Reading an antibody interface with an HTH cro/C1-type domain

The starting design is an antibody Fv, a pair of heavy-chain and light-chain variable domains, set against a largely helical surface of an HTH cro/C1-type domain-containing protein. The target sequence may cover just one domain of that protein.

Target sequence: MKNKVRELRQAANMTQQQLAELVYVSSRTIISLEKGQYNPSLLLAYRIACVFGTTVENLYCLAENKALEDQQYEDLQ

Starting design: VH: QVQLQQSGPRLVRPSQTLSLTCAISGDSISNRKVYWSWIRQSPSRGLEWLGRTKYLKYAINYYAVSVKSRITVNPDTSRNQFTLQLNSVTPEDTALYYCAREDILKPGSLRIGYWGQGTLVTVSS VL: QSALTQPASVSGSPGQSITISCTGTSSDIGNYNAVSWYQQHPDKAPKVLLYDVSKRASGVSSRFSGSKSGNTASLTISGLQAEDQADYHCSSFPSVTSTVFGGGTKLTVL

A model of the two together, with the target as the first chain:
């Protein structure tokens, strides 16, 4: 799932380990979600959004991700 | 009440570092619901946001692209204050500098609710 | 050059209504509702009037109202009074990595 976690973390000069500590996960979890290989729980997404002072909708590009998924469902018809 | 008191030199020579301090009363630098920021104002560019800091376990800093290579904002939890350092100044950095508290009203919503008194910094030989 | 465009000046007579515009792009105003307005009297720090387009800060008169249409936010001052003579600044918060201001508008009350 496309997201801005890496962008916002790097702009703050924050390491993956530092972010992981702030949101109570391993740095491996942060690495995986930054690569789009892991979809976080709602609470984890919200904790990350709170660290950066943004919304889950913005952090995880939900409008864009929904539009892409909607196209996949329409193509199956 | 939240008050922001600025201090620092008002005259800086070109190529030197501009340094200002903002002391906070009535709130904590570690307040999780705000950012602490620096904004400057000049006749030619108006109001210009320079950067913001938020302190949790670590400082979380964001800087304006225009000054990103020269700016540092440091929170100081022991003195309940934050500082601005702007390196390699030129006369174009002459401005009225404000510190501010930016209130996070909800995620994605921000307003500049409190401003310091302002410090006119002149960069000149 | 400011990122948001405001008229340099506007004027009105006591009792009239005036509107100050703030125009940006979809990436700073059109797609976001984090637009704020600040009033600044001479030799004073700015103070917040409106935030989130139309919400008034505590203690701000209902004569001040705000709206947004497309890429343009607007501040309206009704029942204009002499003390409304000041500079007015709009701002936008498109992301935590950026805050942008308009160039400011000087309001003159004739």
């Amino acid at each position: 799932m496309k997201n801005k976690v890496r962008e916002l973390r790097q702009a703050a000069n924050m390491t993956q380990q530092q972010l992981a500590e702030l949101v109570y996960v391993s740095s491996r979890t942060i690495i995986s979600l930054e690569k789009g290989q892991y979809n976080p729980s709602l609470l984890l997404a919200y904790r990350i959004a709170c660290v950066f002072g943004t919304t889950v909708e913005n952090l995880y590009c939900l409008a864009e991700n929904k539009a892409l998924e909607d196209q996949q469902y329409e193509d199956l018809q | 009440q939240v008050q922001l008191q600025q201090s620092g030199p008002r005259l800086v020579r070109p190529s030197q570092t501009l340094s200002l301090t903002c002391a906070i009363s009535g709130d904590s630098i570690s307040n999780r619901k705000v950012y602490w920021s620096w904004i400057r104002q000049s006749p030619s560019r108006g109001l210009e946001w320079l950067g913001r800091t938020k302190y949790l376990k670590y400082a979380i800093n964001y800087y304006a692209v225009s000054v990103k290579s020269r700016i540092t904002v440091n929170p100081d939890t022991s003195r309940n204050q934050f500082t601005l350092q702007l390196n390699s100044v030129t006369p174009e950095d002459t401005a009225l500098y404000y510190c501010a508290r930016e209130d996070i009203l909800k995620p994605g919503s921000l307003r500049i609710g409190y401003w310091g008194q302002g410090t006119l910094v002149t960069v000149s030989s | 050059q400011s990122a948001l465009t405001q008229p340099a000046s506007v004027s009105g007579s006591p009792g009239q209504s005036i509107t100050i515009s703030c125009t940006g792009t979809s990436s700073d105003i059109g797609n976001y509702n984090a637009v704020s307005w600040y009033q600044q009297h001479p030799d004073k720090a700015p103070k917040v009037l409106l935030y989130d387009v139309s919400k008034r800060a505590s203690g701000v008169s209902s004569r001040f109202s705000g709206s947004k249409s497309g890429n343009t936010a607007s501040l309206t001052i009704s029942g204009l009074q002499a003390e409304d003579q000041a500079d007015y600044h709009c701002s936008s918060f498109p992301s935590v990595t950026s805050t942008v201001f308009g160039g400011g508008t000087k309001l003159t009350v004739l």

Residues are numbered sequentially along each chain. Much of the contact comes from the CDR-H2 loop, where heavy-chain Leu56, Lys57, Tyr58 and Ile60 cover target Met14, Gln18, Glu21, Leu22 and Val51. Heavy-chain Tyr35 and Tyr62 hydrogen-bond to the target backbone, heavy-chain Pro107 rests on target Thr54 and Thr55, and light-chain Val96 lies against target Leu8 and Gly53.

All structures and binding effects here are computed, and none has been tested by experiment. Each variant is made from, and compared with, the best design so far, called the reference.

How does heavy-chain Ile60Tyr affect recognition of the target? Predicted recognition suffers. Ile60 sits against target Met14, a natural pairing of nonpolar side chains. With tyrosine there is no reliable bound model, so the new contacts are unknown, but the larger, rigid ring may fit this space poorly.

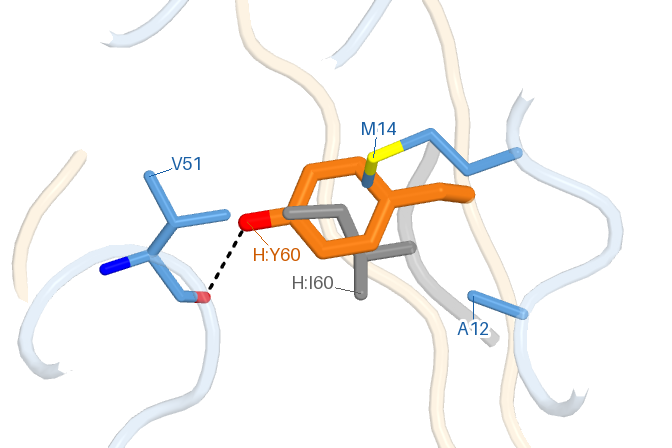
Heavy-chain Ile60Tyr near target Ala12, Met14 and Val51, with the old side chain gray, the new one orange and target residues blue. The close-ups each come from a single predicted structure, whose polar contacts are dashed; a bond that most other predictions lack is treated as absent in the text.

Is binding preserved, improved or reduced following heavy-chain Leu56Arg? It is predicted to be reduced. Leu56 makes a hydrophobic contact with target Val51, whereas the arginine variant cannot be placed with confidence. A likely difficulty is that valine offers a charged group nothing in return for shedding its surrounding water.

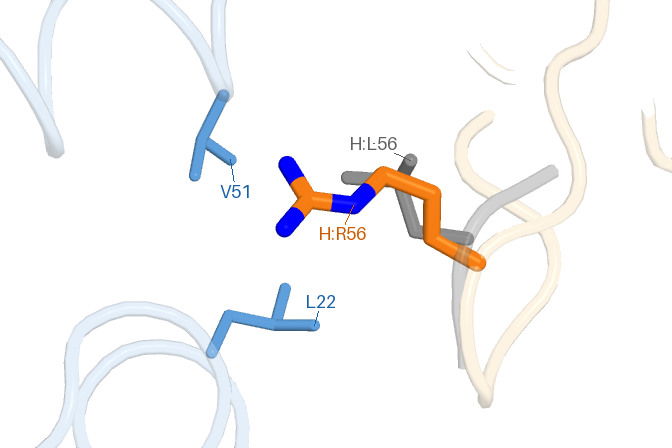
Heavy-chain Leu56Arg beside target Leu22 and Val51.

Which direction does affinity move with heavy-chain Lys57Ile? Predicted affinity moves downward. Lys57 leans on target Leu22, so a hydrophobic replacement might seem suitable, yet the variant has no dependable bound arrangement. Lysine combines a flexible carbon chain with a charged tip, and that may suit a spot next to acidic target Glu21 better than short, branched isoleucine.

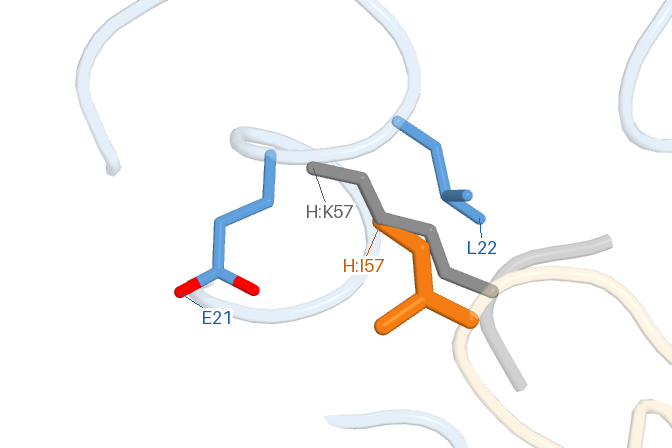
Heavy-chain Lys57Ile beside target Glu21 and Leu22.

What does heavy-chain Tyr35Phe do to recognition? It looks essentially the same in the prediction. Tyr35, in CDR-H1, hydrogen-bonds to the backbone of target Phe52, while phenylalanine lacks the hydroxyl and only grazes that residue. The bond apparently adds little in this setting. With no clear gain, the reference keeps its tyrosine.

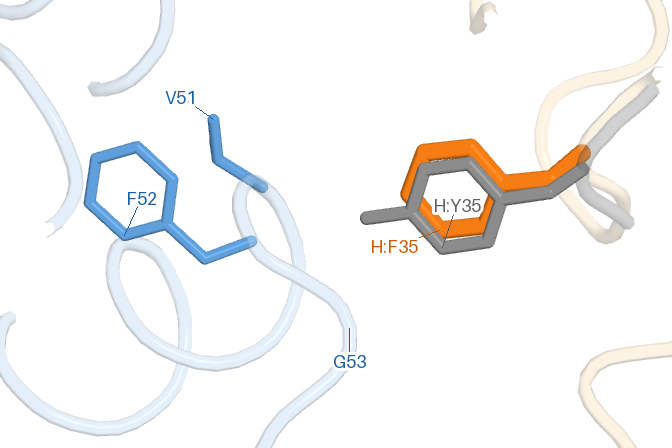
Heavy-chain Tyr35Phe with target Val51, Phe52 and Gly53.

Does heavy-chain Tyr58Gln preserve, improve or reduce binding? It reduces modelled binding. Tyr58 does two jobs, lying against target Gln18 and Leu22 while hydrogen-bonding to target Glu21. Glutamine can form hydrogen bonds too, but probably cannot replace the broad surface and reach of tyrosine. How this variant sits on the target is uncertain.

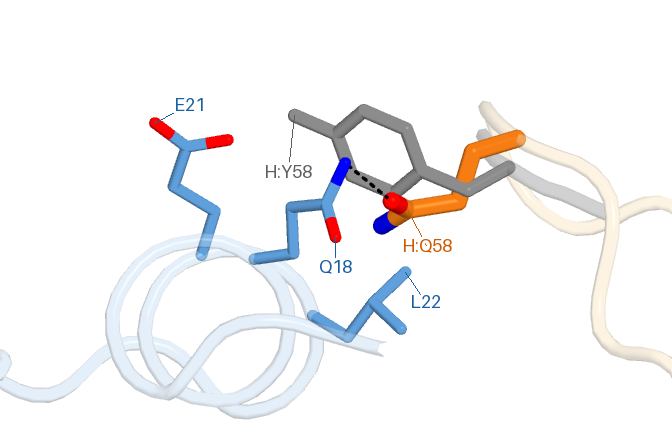
Heavy-chain Tyr58Gln with target Gln18, Glu21 and Leu22.

Which way does affinity go with heavy-chain Tyr58Gln + light-chain Val96Leu? It is expected to fall. The pair removes the same tyrosine and enlarges the CDR-L3 side chain that meets target Leu8 and Gly53, and no trustworthy complex emerges. Since Tyr58Gln is unfavorable alone, we learn only that leucine does not rescue it. The starting design remains the reference.

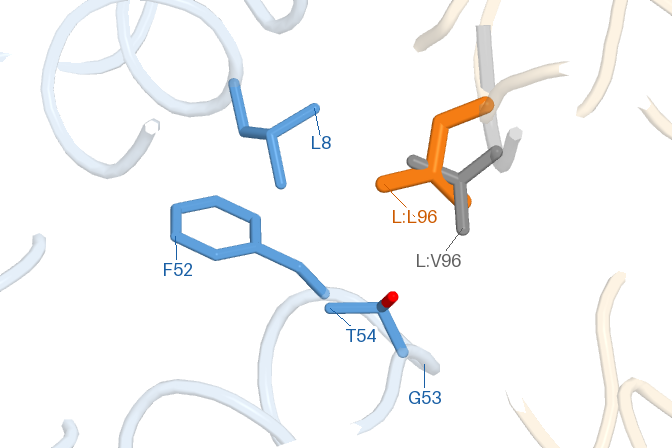
Light-chain Val96Leu, with the variant laid onto the earlier design's pose, near target Leu8, Phe52, Gly53 and Thr54.

What is the effect of heavy-chain Leu110Arg + light-chain Asn33Asp on recognition? Predicted recognition improves. Leu110, in CDR-H3, has no lasting contact with the target, but arginine reaches the backbone of target Gly53 and forms a hydrogen bond. Its long side chain ends in donor groups well suited to backbone oxygens. Heavy-chain Lys54 also gains a bond to the backbone of target Cys50.

Light-chain position 33 makes no steady target contact before or after. Arginine is therefore the more visible explanation, although the two changes arrive together and their contributions cannot be separated here. Both enter the new reference.

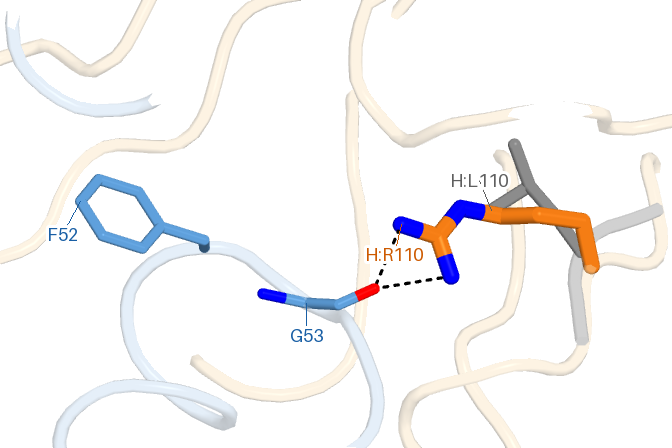
Heavy-chain Leu110Arg with target Phe52 and Gly53.

Is binding maintained, strengthened or weakened by heavy-chain Tyr58Gln + heavy-chain Arg110Asn? It is predicted to weaken. The variant gives up the tyrosine that meets target Gln18, Glu21 and Leu22, along with the arginine that bonds to target Gly53, and its placement is unresolved. Asparagine may be too short to reach that backbone, but Tyr58Gln could account for the decline by itself.

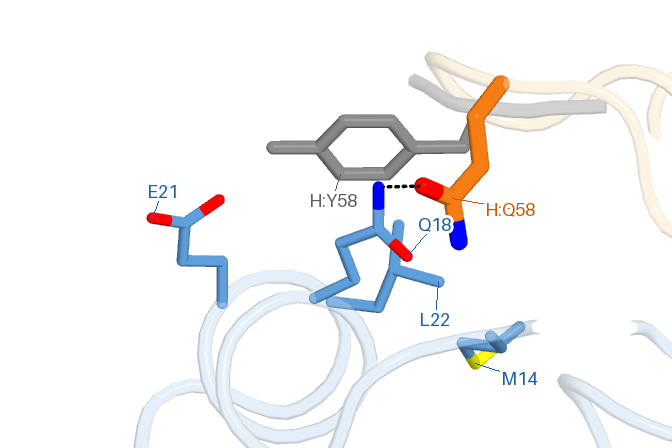
Heavy-chain Tyr58Gln among target Met14, Gln18, Glu21 and Leu22.

Where does affinity move with light-chain Ser95Glu? Upward, and by a large predicted margin. Serine at this CDR-L3 position has no consistent partner on the target. Glutamate forms a salt bridge with target Lys4, a hydrogen bond with target Asn58 and a packing contact with target Leu8. Its extra length and negative charge seem to match a site that offers a positive charge, a hydrogen-bond donor and a nonpolar surface together. Heavy-chain Lys54 adds a bond to the backbone of target Val51, and this variant becomes the reference.

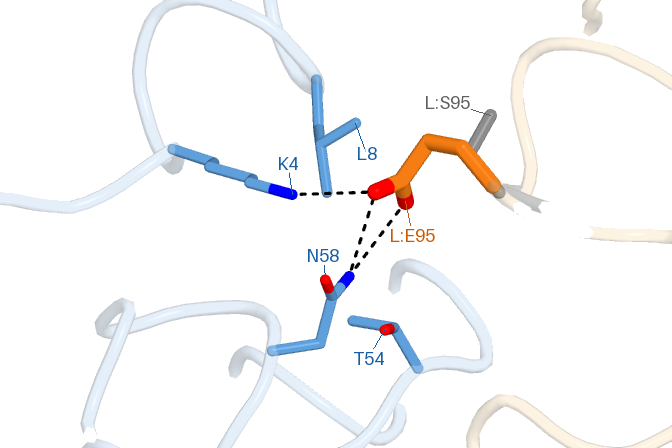
Light-chain Ser95Glu with target Lys4, Leu8, Thr54 and Asn58.

How well does the antibody recognise the target after light-chain Thr97Leu? Less well, according to the prediction. Threonine only brushes target Leu8 and Ala11, while leucine settles against target Glu7 and Leu8. However, light-chain Glu95 loses its own packing against Leu8, and heavy-chain Lys54 loses its bond to target Val51. The local gain may cost more elsewhere than it is worth, and threonine stays.

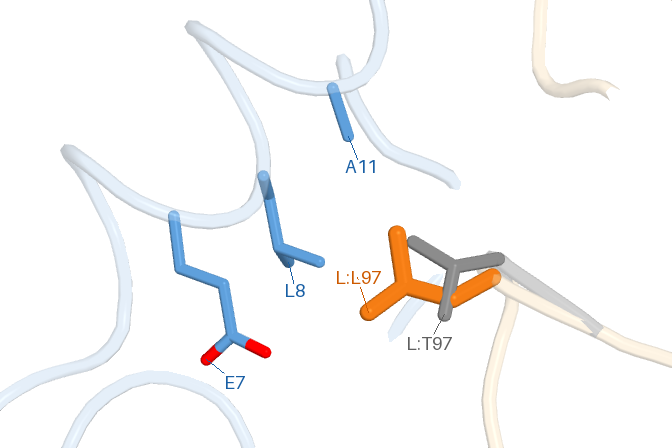
Light-chain Thr97Leu with target Glu7, Leu8 and Ala11.

Is binding preserved, improved or reduced following heavy-chain Pro107Ser? Computed binding is greatly improved. Contacts at the position itself do not explain this, since proline rests on target Thr54 and Thr55 and serine scarcely reaches Thr55. The gains appear elsewhere, as heavy-chain Tyr62 now packs against target Leu8 and heavy-chain Ile104 against target Gly53. Proline restricts the backbone, so replacing it may let CDR-H3 and the surrounding interface settle more comfortably. Serine is carried into the reference.

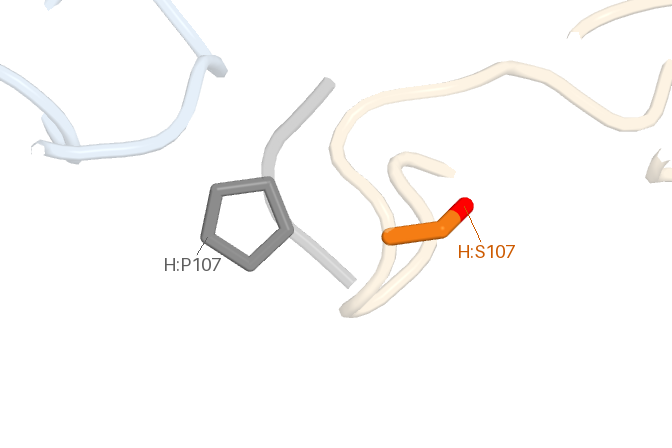
Heavy-chain Pro107Ser, with the old binder laid onto the new pose and no target residue close enough to be drawn.

In which direction does light-chain Glu95Leu take affinity? Downward, in the model. Leucine makes only glancing contact with target Lys4, losing that salt bridge, the bond to target Asn58 and the packing against target Leu8. Heavy-chain Arg110 also loses its bond to target Gly53. Similar bulk without the carboxylate appears insufficient, and glutamate is retained.

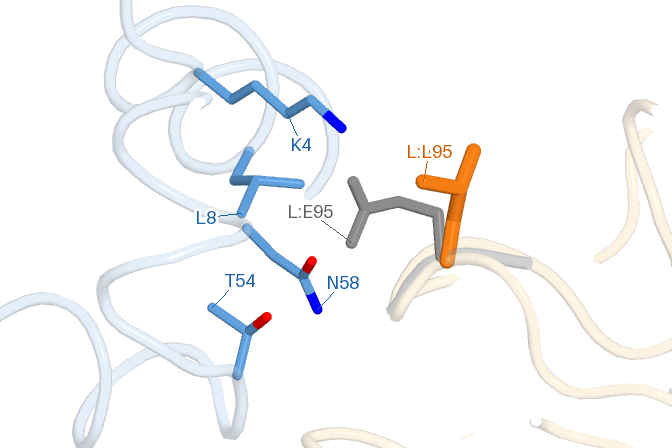
Light-chain Glu95Leu with target Lys4, Leu8, Thr54 and Asn58.

What happens to recognition with light-chain Glu95Arg + light-chain Val96Ile? It is predicted to suffer. Arginine keeps none of glutamate's contacts, plausibly because it brings a positive charge toward target Lys4. Isoleucine extends valine's contact with target Leu8 to include Phe52 and Gly53, while heavy-chain Leu56 loses contact with target Leu22. The preceding variant makes the loss of glutamate the likelier cause, though the effect of isoleucine alone is unknown.

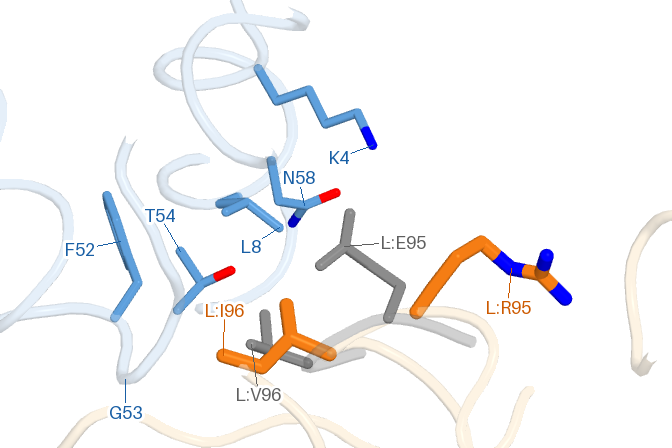
Light-chain Glu95Arg + light-chain Val96Ile with target Lys4, Leu8, Phe52, Gly53, Thr54 and Asn58.

Does binding hold, rise or fall with heavy-chain Arg110Trp? Predicted binding falls. The hydrogen bond to the backbone of target Gly53 disappears, tryptophan finds no stable target contact, and heavy-chain Tyr62 loses its packing against target Leu8. Neither leucine nor tryptophan engages the target from here, which suggests that arginine's flexible reach and polar tip matter more than size.

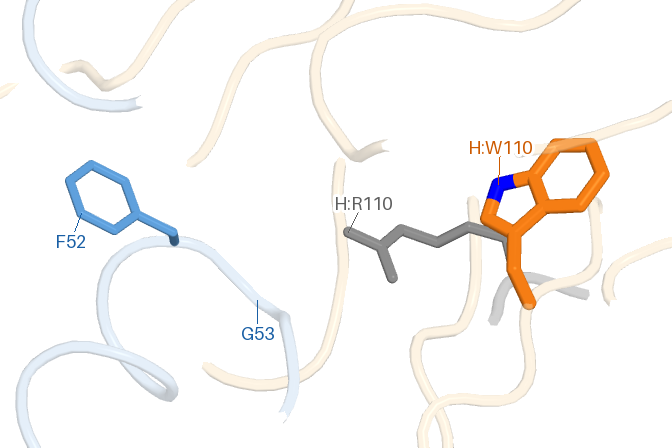
Heavy-chain Arg110Trp with target Phe52 and Gly53.

Which way does affinity shift with heavy-chain Gly108Asn? Its computed value stays about where it is. Glycine lightly touches target Gly53 and Thr55, whereas asparagine hydrogen-bonds to target Thr54 and lies against Thr55 and Asn58. The added contacts bring no clear benefit, perhaps because ordering a polar side chain and stripping away its water offsets them. The reference keeps glycine.

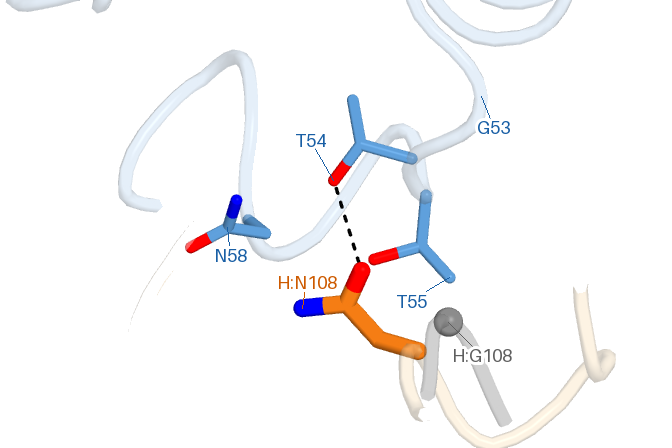
Heavy-chain Gly108Asn with target Gly53, Thr54, Thr55 and Asn58.

How does recognition respond to heavy-chain Tyr58Phe + light-chain Thr97Glu? Modelled recognition suffers. Phenylalanine lies against target Gln18, Glu21 and Leu22 but cannot make tyrosine's hydrogen bond to Glu21. Neighbouring heavy-chain Lys57 trades the salt bridge it makes with Glu21 in the reference for contact with Leu22. The new glutamate, like threonine, merely skims target Leu8 and Ala11, and light-chain Glu95 loses its packing against Leu8. Losing two polar links to Glu21 is a plausible cause, but either change could contribute.

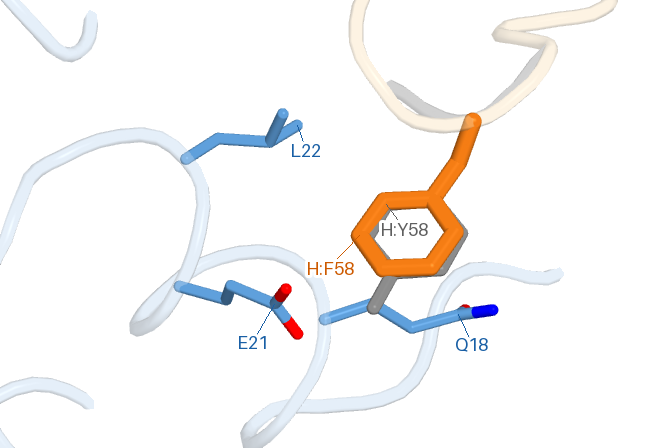
Heavy-chain Tyr58Phe with target Gln18, Glu21 and Leu22.

The best design overall carries heavy-chain Pro107Ser + heavy-chain Leu110Arg + light-chain Asn33Asp + light-chain Ser95Glu. It is predicted to bind far better than the starting design, and its interface is modelled with confidence.

Final design: VH: QVQLQQSGPRLVRPSQTLSLTCAISGDSISNRKVYWSWIRQSPSRGLEWLGRTKYLKYAINYYAVSVKSRITVNPDTSRNQFTLQLNSVTPEDTALYYCAREDILKSGSRRIGYWGQGTLVTVSS VL: QSALTQPASVSGSPGQSITISCTGTSSDIGNYDAVSWYQQHPDKAPKVLLYDVSKRASGVSSRFSGSKSGNTASLTISGLQAEDQADYHCSSFPEVTSTVFGGGTKLTVL

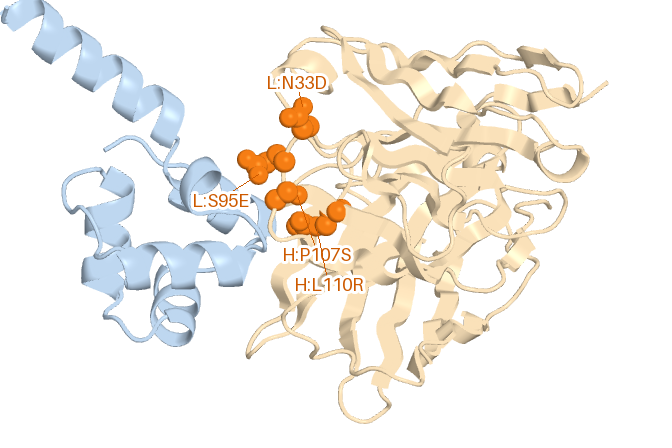
The whole final complex, with the target pale blue, the binder pale orange and side chains that differ from the start shown as orange spheres.

Against this target, the predictions favor a CDR-H2 that covers the nonpolar patch of target Met14, Leu22 and Val51 with aliphatic heavy-chain Leu56 and Ile60, while heavy-chain Lys57 and Tyr58 supply a salt bridge and a hydrogen bond to target Glu21. They favor glutamate at light-chain 95, facing target Lys4 and Asn58, with light-chain Val96 and heavy-chain Tyr62 helping to cover target Leu8. Along the target backbone from Cys50 to Gly53, the preferred design uses long hydrogen-bond donors, heavy-chain Lys54 and Arg110, while heavy-chain 35 accepts either tyrosine or phenylalanine. Serine is strongly preferred to proline at heavy-chain 107.

The predictions argue against arginine at heavy-chain 56, isoleucine at 57, glutamine at 58 and bulky rings at 60 or 110, and against a nonpolar or positive side chain at light-chain 95. They also give no reward for the extra contacts made from light-chain 97 or heavy-chain 108, so a new contact is best judged together with what happens across the rest of the interface.